Engineer: The target is an ArsR family transcriptional regulator from Thermoprotei.

Target sequence: MRVLGKVERLRILALLRRRPMYVSEIARMLGMPYPLVHLHLKAMERVGLVESRYEMVTGARPHVRRYYRARDFRIVITPDLIARLAGGEGGEG

Starting minibinder: MKKKFVINNLRIFMELAGIDDEKANRLLNALEKLSKKDFIKGIESLVEYFKENLGKEIDKDFDFDEWRDYLLERL

Backbone model:
């Protein structure tokens, strides 16, 4: 278990509590490699901290994009939150 | 240099995909030495290769097209 990985997941979660975002948007905002953001989101989804949905993106080239949002619960630094952030089968990078 | 950020993205992906570190480093070093035009073409080709050959093994939810666009945007 890596301390930096927990901080990264907390930062992602804090962003998603404000509004839903695409993986690329989170990566851009945090300056984080895209594959790493994806890995964290999958781990957090497995433990119920976030969820993903599809949205039709309209414009010049309509397409379907996957976006994430935080599940509706209180985000307070607690032993439960820390255990959930660590409890995914998240990769070691 | 903006190439370094893109190279790091690729390195992390290849690590997650289980590609041997020595082989990954050789590929990435060669890619980094290319002109900007050839680097862009190399990125496009490499991500397409990963999509076609590694997508099912990594994660069916990994959006290689979004990732490619993100990388090119950063250049």
């Amino acid at each position: 278990m890596r301390v930096l990985g927990k901080v990264e997941r907390l930062r992602i979660l804090a962003l998603l509590r404000r509004r839903p975002m695409y993986v690329s948007e989170i990566a851009r905002m945090l300056g984080m490699p895209y594959p790493l953001v994806h890995l964290h989101l999958k781990a957090m989804e497995r433990v119920g901290l976030v969820e993903s949905r599809y949205e039709m993106v309209t414009g010049a080239r309509p397409h379907v994009r996957r976006y994430y949002r935080a599940r509706d619960f209180r985000i307070v630094i607690t032993p439960d939150l820390i255990a959930r952030l660590a409890g995914g089968e998240g990769g070691e990078g | 240099m903006k190439k370094k950020f893109v190279i790091n993205n690729l390195r992390i992906f290849m690590e997650l995909a289980g590609i041997d570190d020595e082989k990954a480093n050789r590929l990435l070093n060669a890619l980094e030495k290319l002109s900007k035009k050839d680097f862009i073409k190399g990125i496009e080709s490499l991500v397409e290769y990963f999509k076609e050959n590694l997508g099912k093994e990594i994660d069916k939810d990994f959006d290689f097209d979004e990732w490619r666009d993100y990388l090119l945007e950063r250049l």

Analyst: All structures and binding outcomes here are computer predictions, not measurements.

Engineer: What does D61S+E66K+R74M do to the binder?

Analyst: The modelled interface deteriorates sharply, leaving no reliable pose. Originally, loop residue D61 forms salt bridges with target K42 and R66, and E66 in helix 4 pairs with target R65. Removing one acid and reversing the other's charge probably suits these basic residues poorly. R74 only grazes target R28.

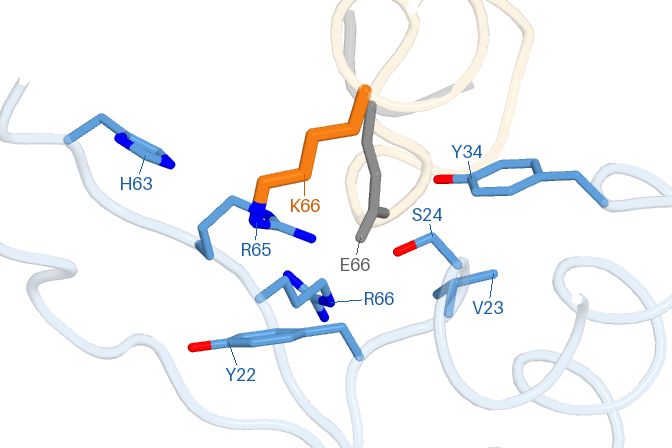
E66K near target S24, Y34 and R65, with the old side chain gray, the new one orange and target residues blue. Only one of the repeated predictions is pictured each time, with dashes for its possible hydrogen bonds; a bond that most other predictions lack is treated as absent in the text.

Engineer: And N9F+D61W+E73Q?

Analyst: Predicted affinity is much lower, with no dependable placement. Phenylalanine cannot reproduce the side-chain hydrogen bonding of N9, which in helix 1 bonds to the backbone of target Y34. The other substitutions remove the charges pairing D61 with target K42 and R66, and E73 with target R28.

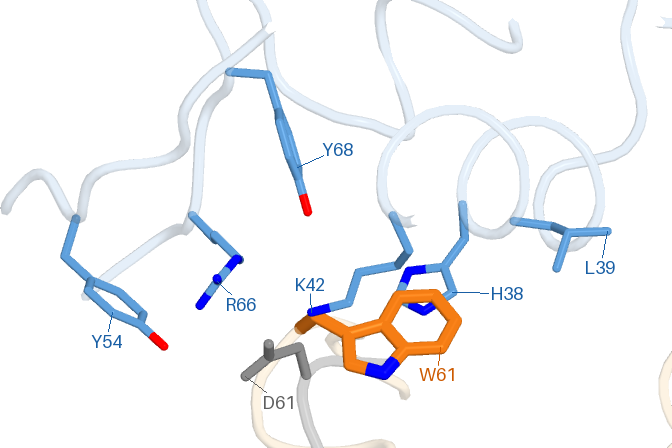
D61W near target K42 and R66.

Engineer: What about F13E+D63E+E73T?

Analyst: It underperforms badly in silico, and its pose is uncertain. F13 rests against target P35, a nonpolar ring that likely makes a poor neighbor for glutamate. D63 has a backbone hydrogen bond with target Y34, and threonine cannot keep E73's salt bridge.

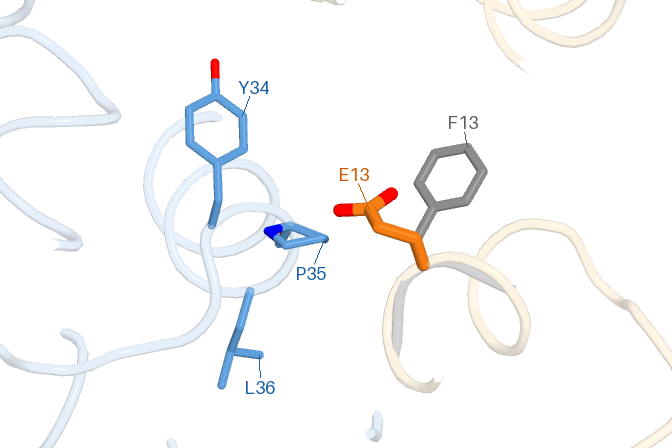
F13E beside target Y34, P35 and L36.

Engineer: How does F5I+I12V+W67F fare?

Analyst: It is computed to be strongly unfavorable, without a trustworthy pose. All three side chains shrink: F5 at the fringe by target G31 and M32, I12 against target P33, and W67 against target Y34 and P35. Looser packing is a possible cause.

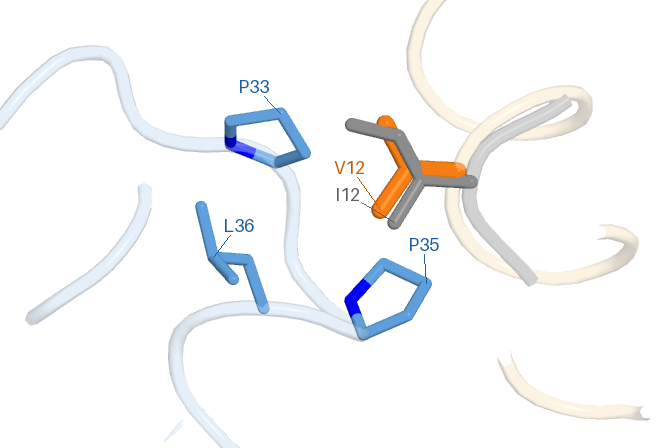
I12V near target P33 and P35.

Engineer: And E15S+F50L+W67F?

Analyst: Predicted affinity is far lower, and docking is unresolved. Neither E15 nor F50 steadily contacts the target, so any effect of theirs may come through the binder's fold. W67F recurs, but is not tested alone.

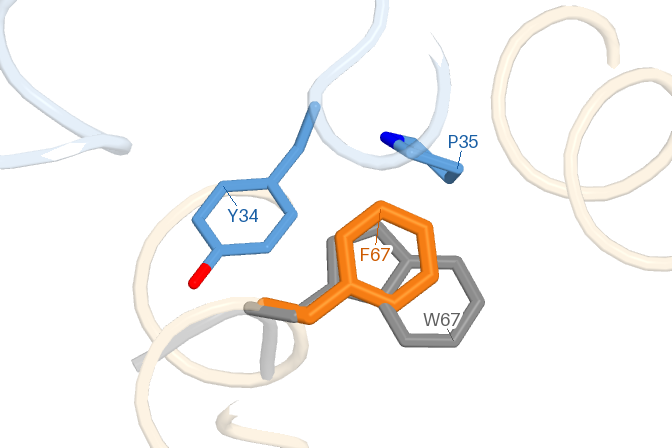
W67F beside target Y34 and P35.

Engineer: What happens with I12T+K56E+W67F?

Analyst: The modelled interface deteriorates severely, with no settled pose. Threonine puts a polar group where I12 meets target P33, while K56 has no lasting target contact. W67F is again a suspect, though its companions could be responsible.

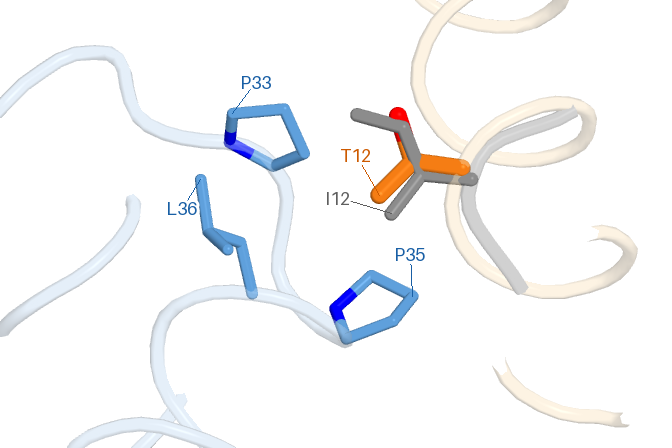
I12T near target P33 and P35.

Engineer: How about F62N+D63Y+W67V?

Analyst: That step is computed to be highly unfavorable and yields no credible pose. Binder F62 and W67 both cover target Y34 and P35, with F62 also reaching H38. Losing both aromatics plausibly strips that patch of its cover, while the intervening loop residue D63 gains bulk.

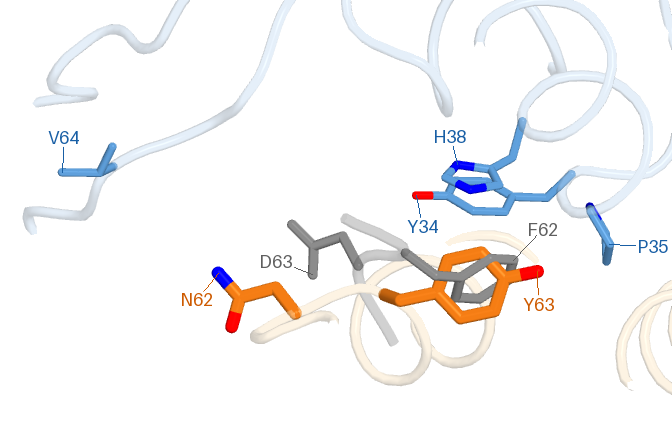
D63Y+F62N near target Y34, P35 and H38.

Engineer: What does F13Y+F64Y+Y70F give?

Analyst: The modelled interface improves, making this the best design so far. F70 keeps the tyrosine's contacts with target A27, R28 and Y34 and adds S24, so the hydroxyl seems dispensable. Y13 still lies on target P35, and position 64 still lacks steady contact. Binder D59 also settles against target H38. No single substitution can be credited.

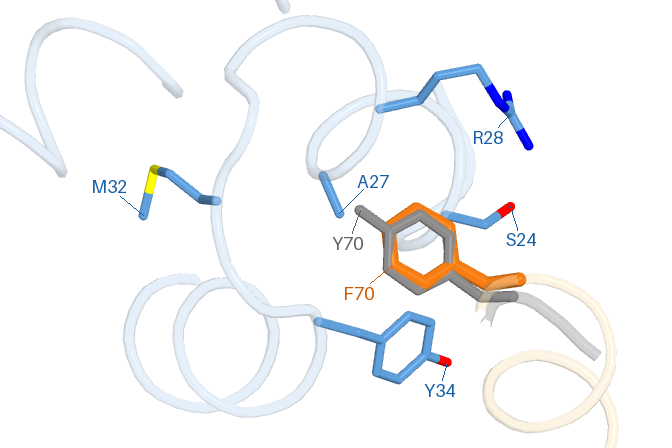
Y70F among target S24, A27, R28 and Y34.

Engineer: From there, Y13F+E66D+F70D?

Analyst: It underperforms the best design so far by a wide margin in silico. The shorter D66 retains target Y34 and R65 but loses its hydrogen bonds to S24. D70 no longer reaches target A27 or R28, and D59 loses its packing against H38. F13 still meets target P35, so reduced reach from helix 4 is the likelier explanation.

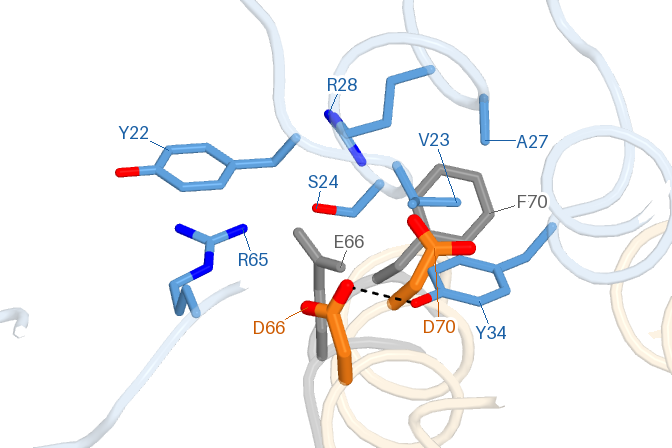
E66D+F70D near target S24, A27, R28, Y34 and R65.

Engineer: And E22K+D59S+W67F?

Analyst: Predicted affinity is higher, and all three are carried forward. F67 covers target Y34 and P35 as tryptophan did, so phenylalanine is acceptable in this background. S59 keeps the hydrogen bond to target H38, but gives up packing there and a salt bridge to K42. Position 22 makes no steady contact. These contacts do not explain the gain.

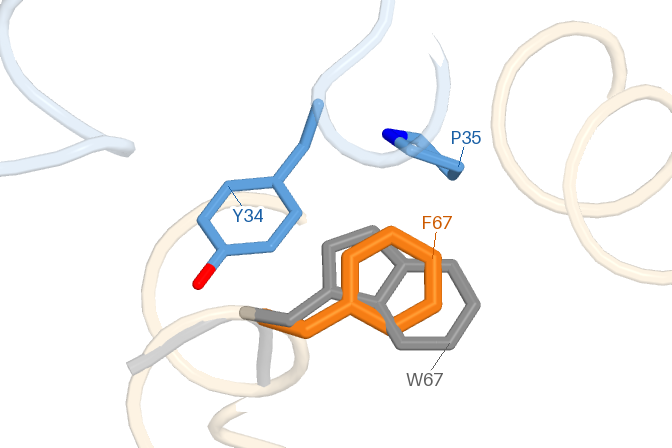
W67F beside target Y34 and P35.

Engineer: What comes of I58T+D61E+F62G?

Analyst: The modelled interface deteriorates greatly. G62 gives up target Y34, P35 and H38, merely brushing V64. E61 loses the salt bridges despite keeping its charge, and neither T58 nor S59 holds target H38. Binder K60 now meets target Y54 and binder D63 pairs with target R66, suggesting that the loop shifts without its aromatic anchor.

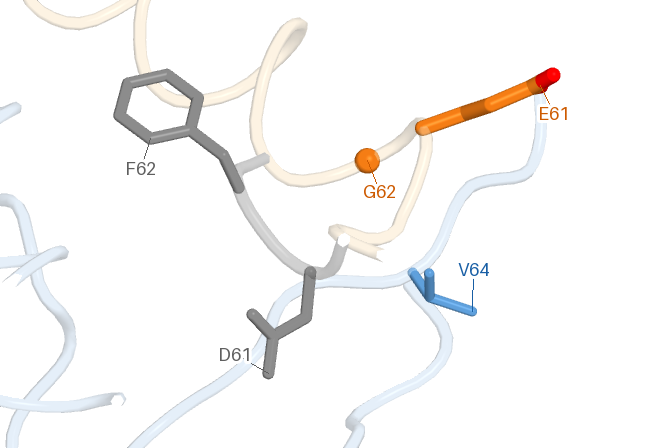
D61E+F62G with target V64.

Engineer: How does D61S+E66Q+F67M compare?

Analyst: Predicted affinity is much lower, with no convincing pose. Serine and glutamine can hydrogen bond, but cannot replace the salt bridges to target K42, R65 and R66. Methionine also removes the flat ring facing target Y34 and P35.

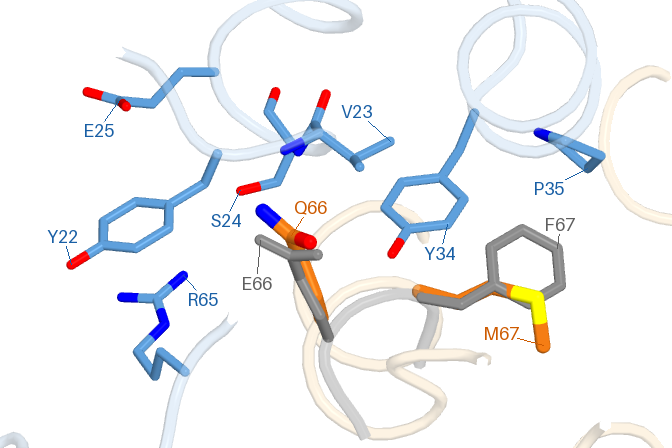
E66Q+F67M near target S24, Y34, P35 and R65.

Engineer: And S59Y+F67I+E73D?

Analyst: It is computed to be very unfavorable, and placement is uncertain. Tyrosine may be too bulky where S59 bonds to target H38. Isoleucine replaces the ring at 67 with a branched chain, and aspartate at 73 may fall short of target R28.

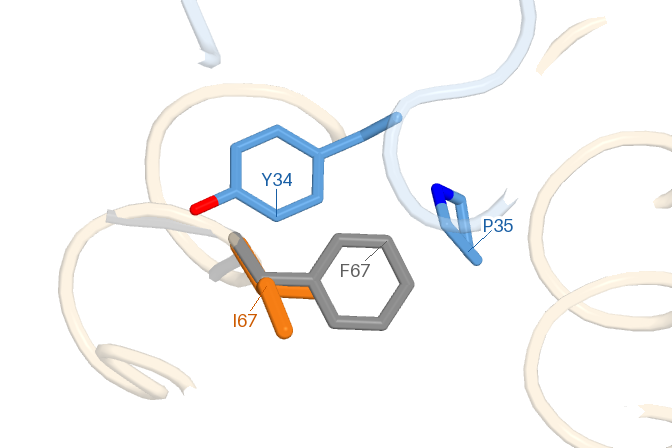
F67I beside target Y34 and P35.

Engineer: What about F62W+E66G+E73A?

Analyst: This underperforms heavily in silico, lacking a reliable pose. The acids pairing with target R65 and R28 both disappear, and glycine may destabilize helix 4. Those changes obscure whether tryptophan could fit at 62.

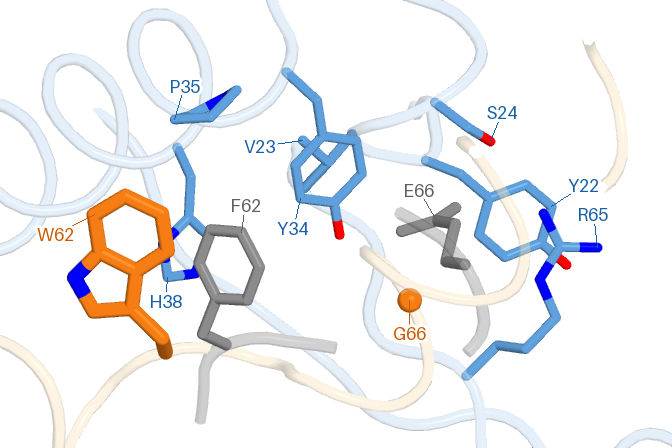
F62W+E66G near target S24, Y34, P35, H38 and R65.

Engineer: How does E66K+F70M+E73D do?

Analyst: The modelled interface deteriorates drastically, with docking unresolved. Lysine would bring a positive charge toward target R65, methionine replaces the ring lying across target A27, R28 and Y34, and the acid at 73 shortens. Any of these could contribute.

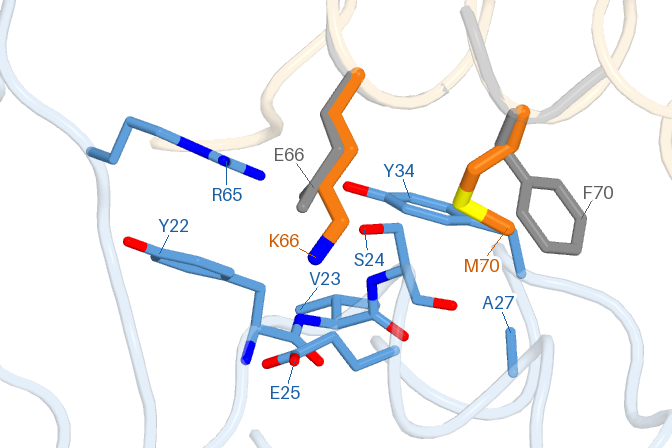
E66K+F70M near target S24, A27, Y34 and R65.

Engineer: And F62I+F67G+F70V?

Analyst: Predicted affinity is far lower, and no clear pose emerges. All three binder phenylalanines touch target Y34, and smaller replacements probably cannot enclose its ring.

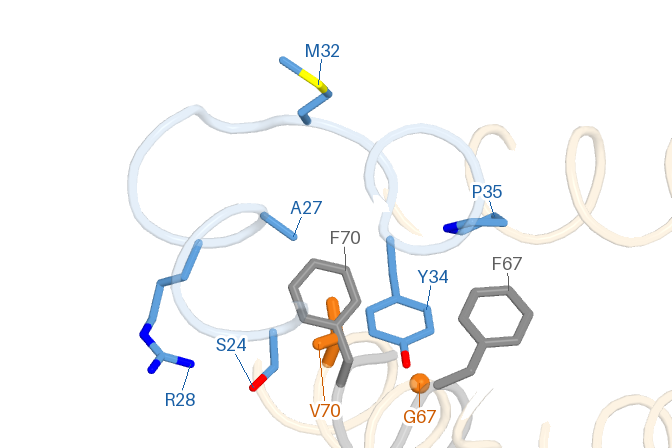
F70V+F67G near target A27, R28, Y34 and P35.

Engineer: What does D61R+E66M+F70V do?

Analyst: It is computed to be markedly unfavorable, with no dependable pose. Arginine would face like charges on target K42 and R66. Methionine forfeits E66's polar bonds to target S24, Y34 and R65, and valine offers less surface than F70.

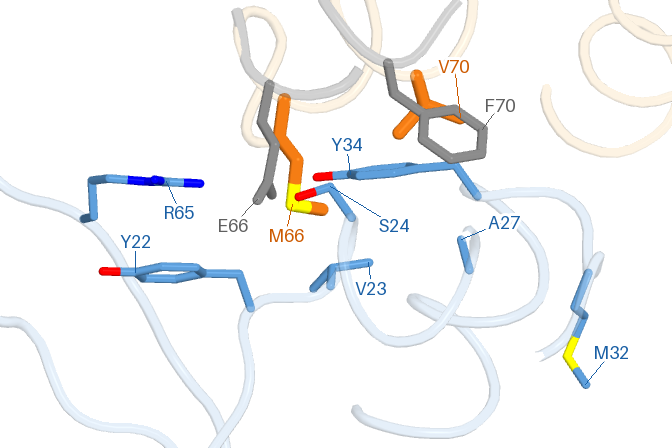
E66M+F70V near target S24, A27, Y34 and R65.

Engineer: How about L16F+I58F+R74Q?

Analyst: It outperforms in silico and becomes the best design so far. In helix 1, F16 trades target P35 for L36 while keeping L39. In helix 3, F58 lies against target H38 and L39, where isoleucine only skimmed H38. Q74 loses a faint contact with target R28. Binder F5 and D61 also gain packing, against target G31 and K42 respectively. Fuller coverage around L39 may explain the gain, though no substitution is isolated.

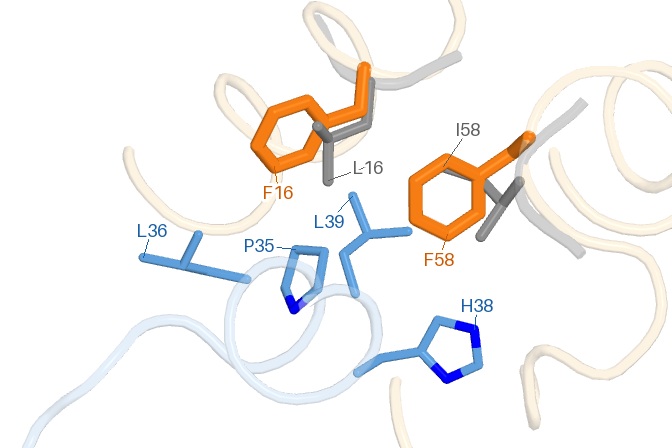
L16F+I58F near target L36, H38 and L39.

Engineer: And F16D+S59V+D63F?

Analyst: The modelled interface deteriorates steeply, leaving the pose uncertain. Aspartate would put a charge against target L36 and L39, and valine lacks the hydroxyl that S59 offers target H38. D63 has only slight contact with target Y34 beforehand.

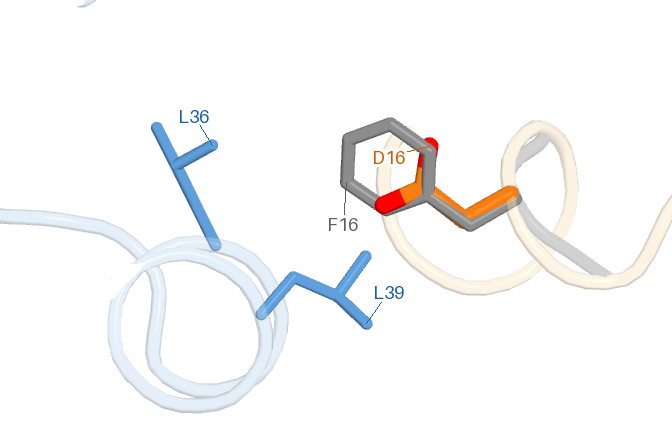
F16D beside target L36 and L39.

Engineer: Which design is best overall?

Analyst: The one carrying F13Y+F64Y+Y70F, E22K+D59S+W67F and L16F+I58F+R74Q. Its predicted affinity is far higher than the starting design's, and its interface is modelled with confidence.

Final sequence: MKKKFVINNLRIYMEFAGIDDKKANRLLNALEKLSKKDFIKGIESLVEYFKENLGKEFSKDFDYDEFRDFLLEQL

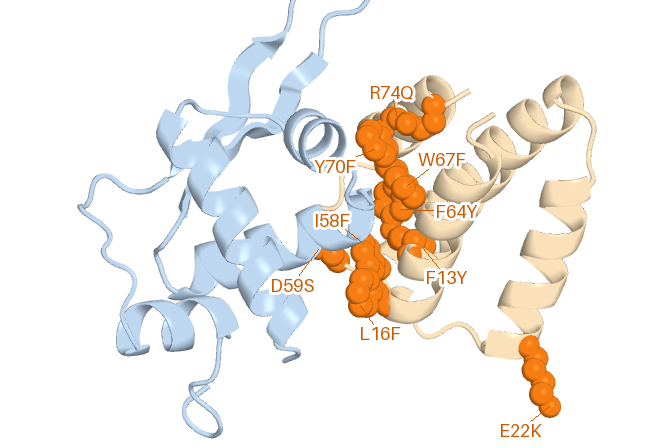
The final complex, with the target pale blue, the binder pale orange and side chains that differ from the start as orange spheres.

Engineer: What does this target want from a binder?

Analyst: The predictions favor aromatic cover over the target's stretch from P33 to L39. Binder F62, F67 and F70 surround target Y34, I12 and Y13 lie over its neighboring prolines, and F16 and F58 meet target L39.

Around that core, they favor acids of suitable reach: binder D61 for target K42 and R66, E66 for target R65 and S24, and E73 for target R28. Small polar residues supply further hydrogen bonds, from N9 to the backbone of target Y34 and from S59 to target H38.

They disfavor combinations that remove or reverse those charges, strip the rings around target Y34, or put acids against the nonpolar patch. Since every step changes several residues, these preferences remain inferences.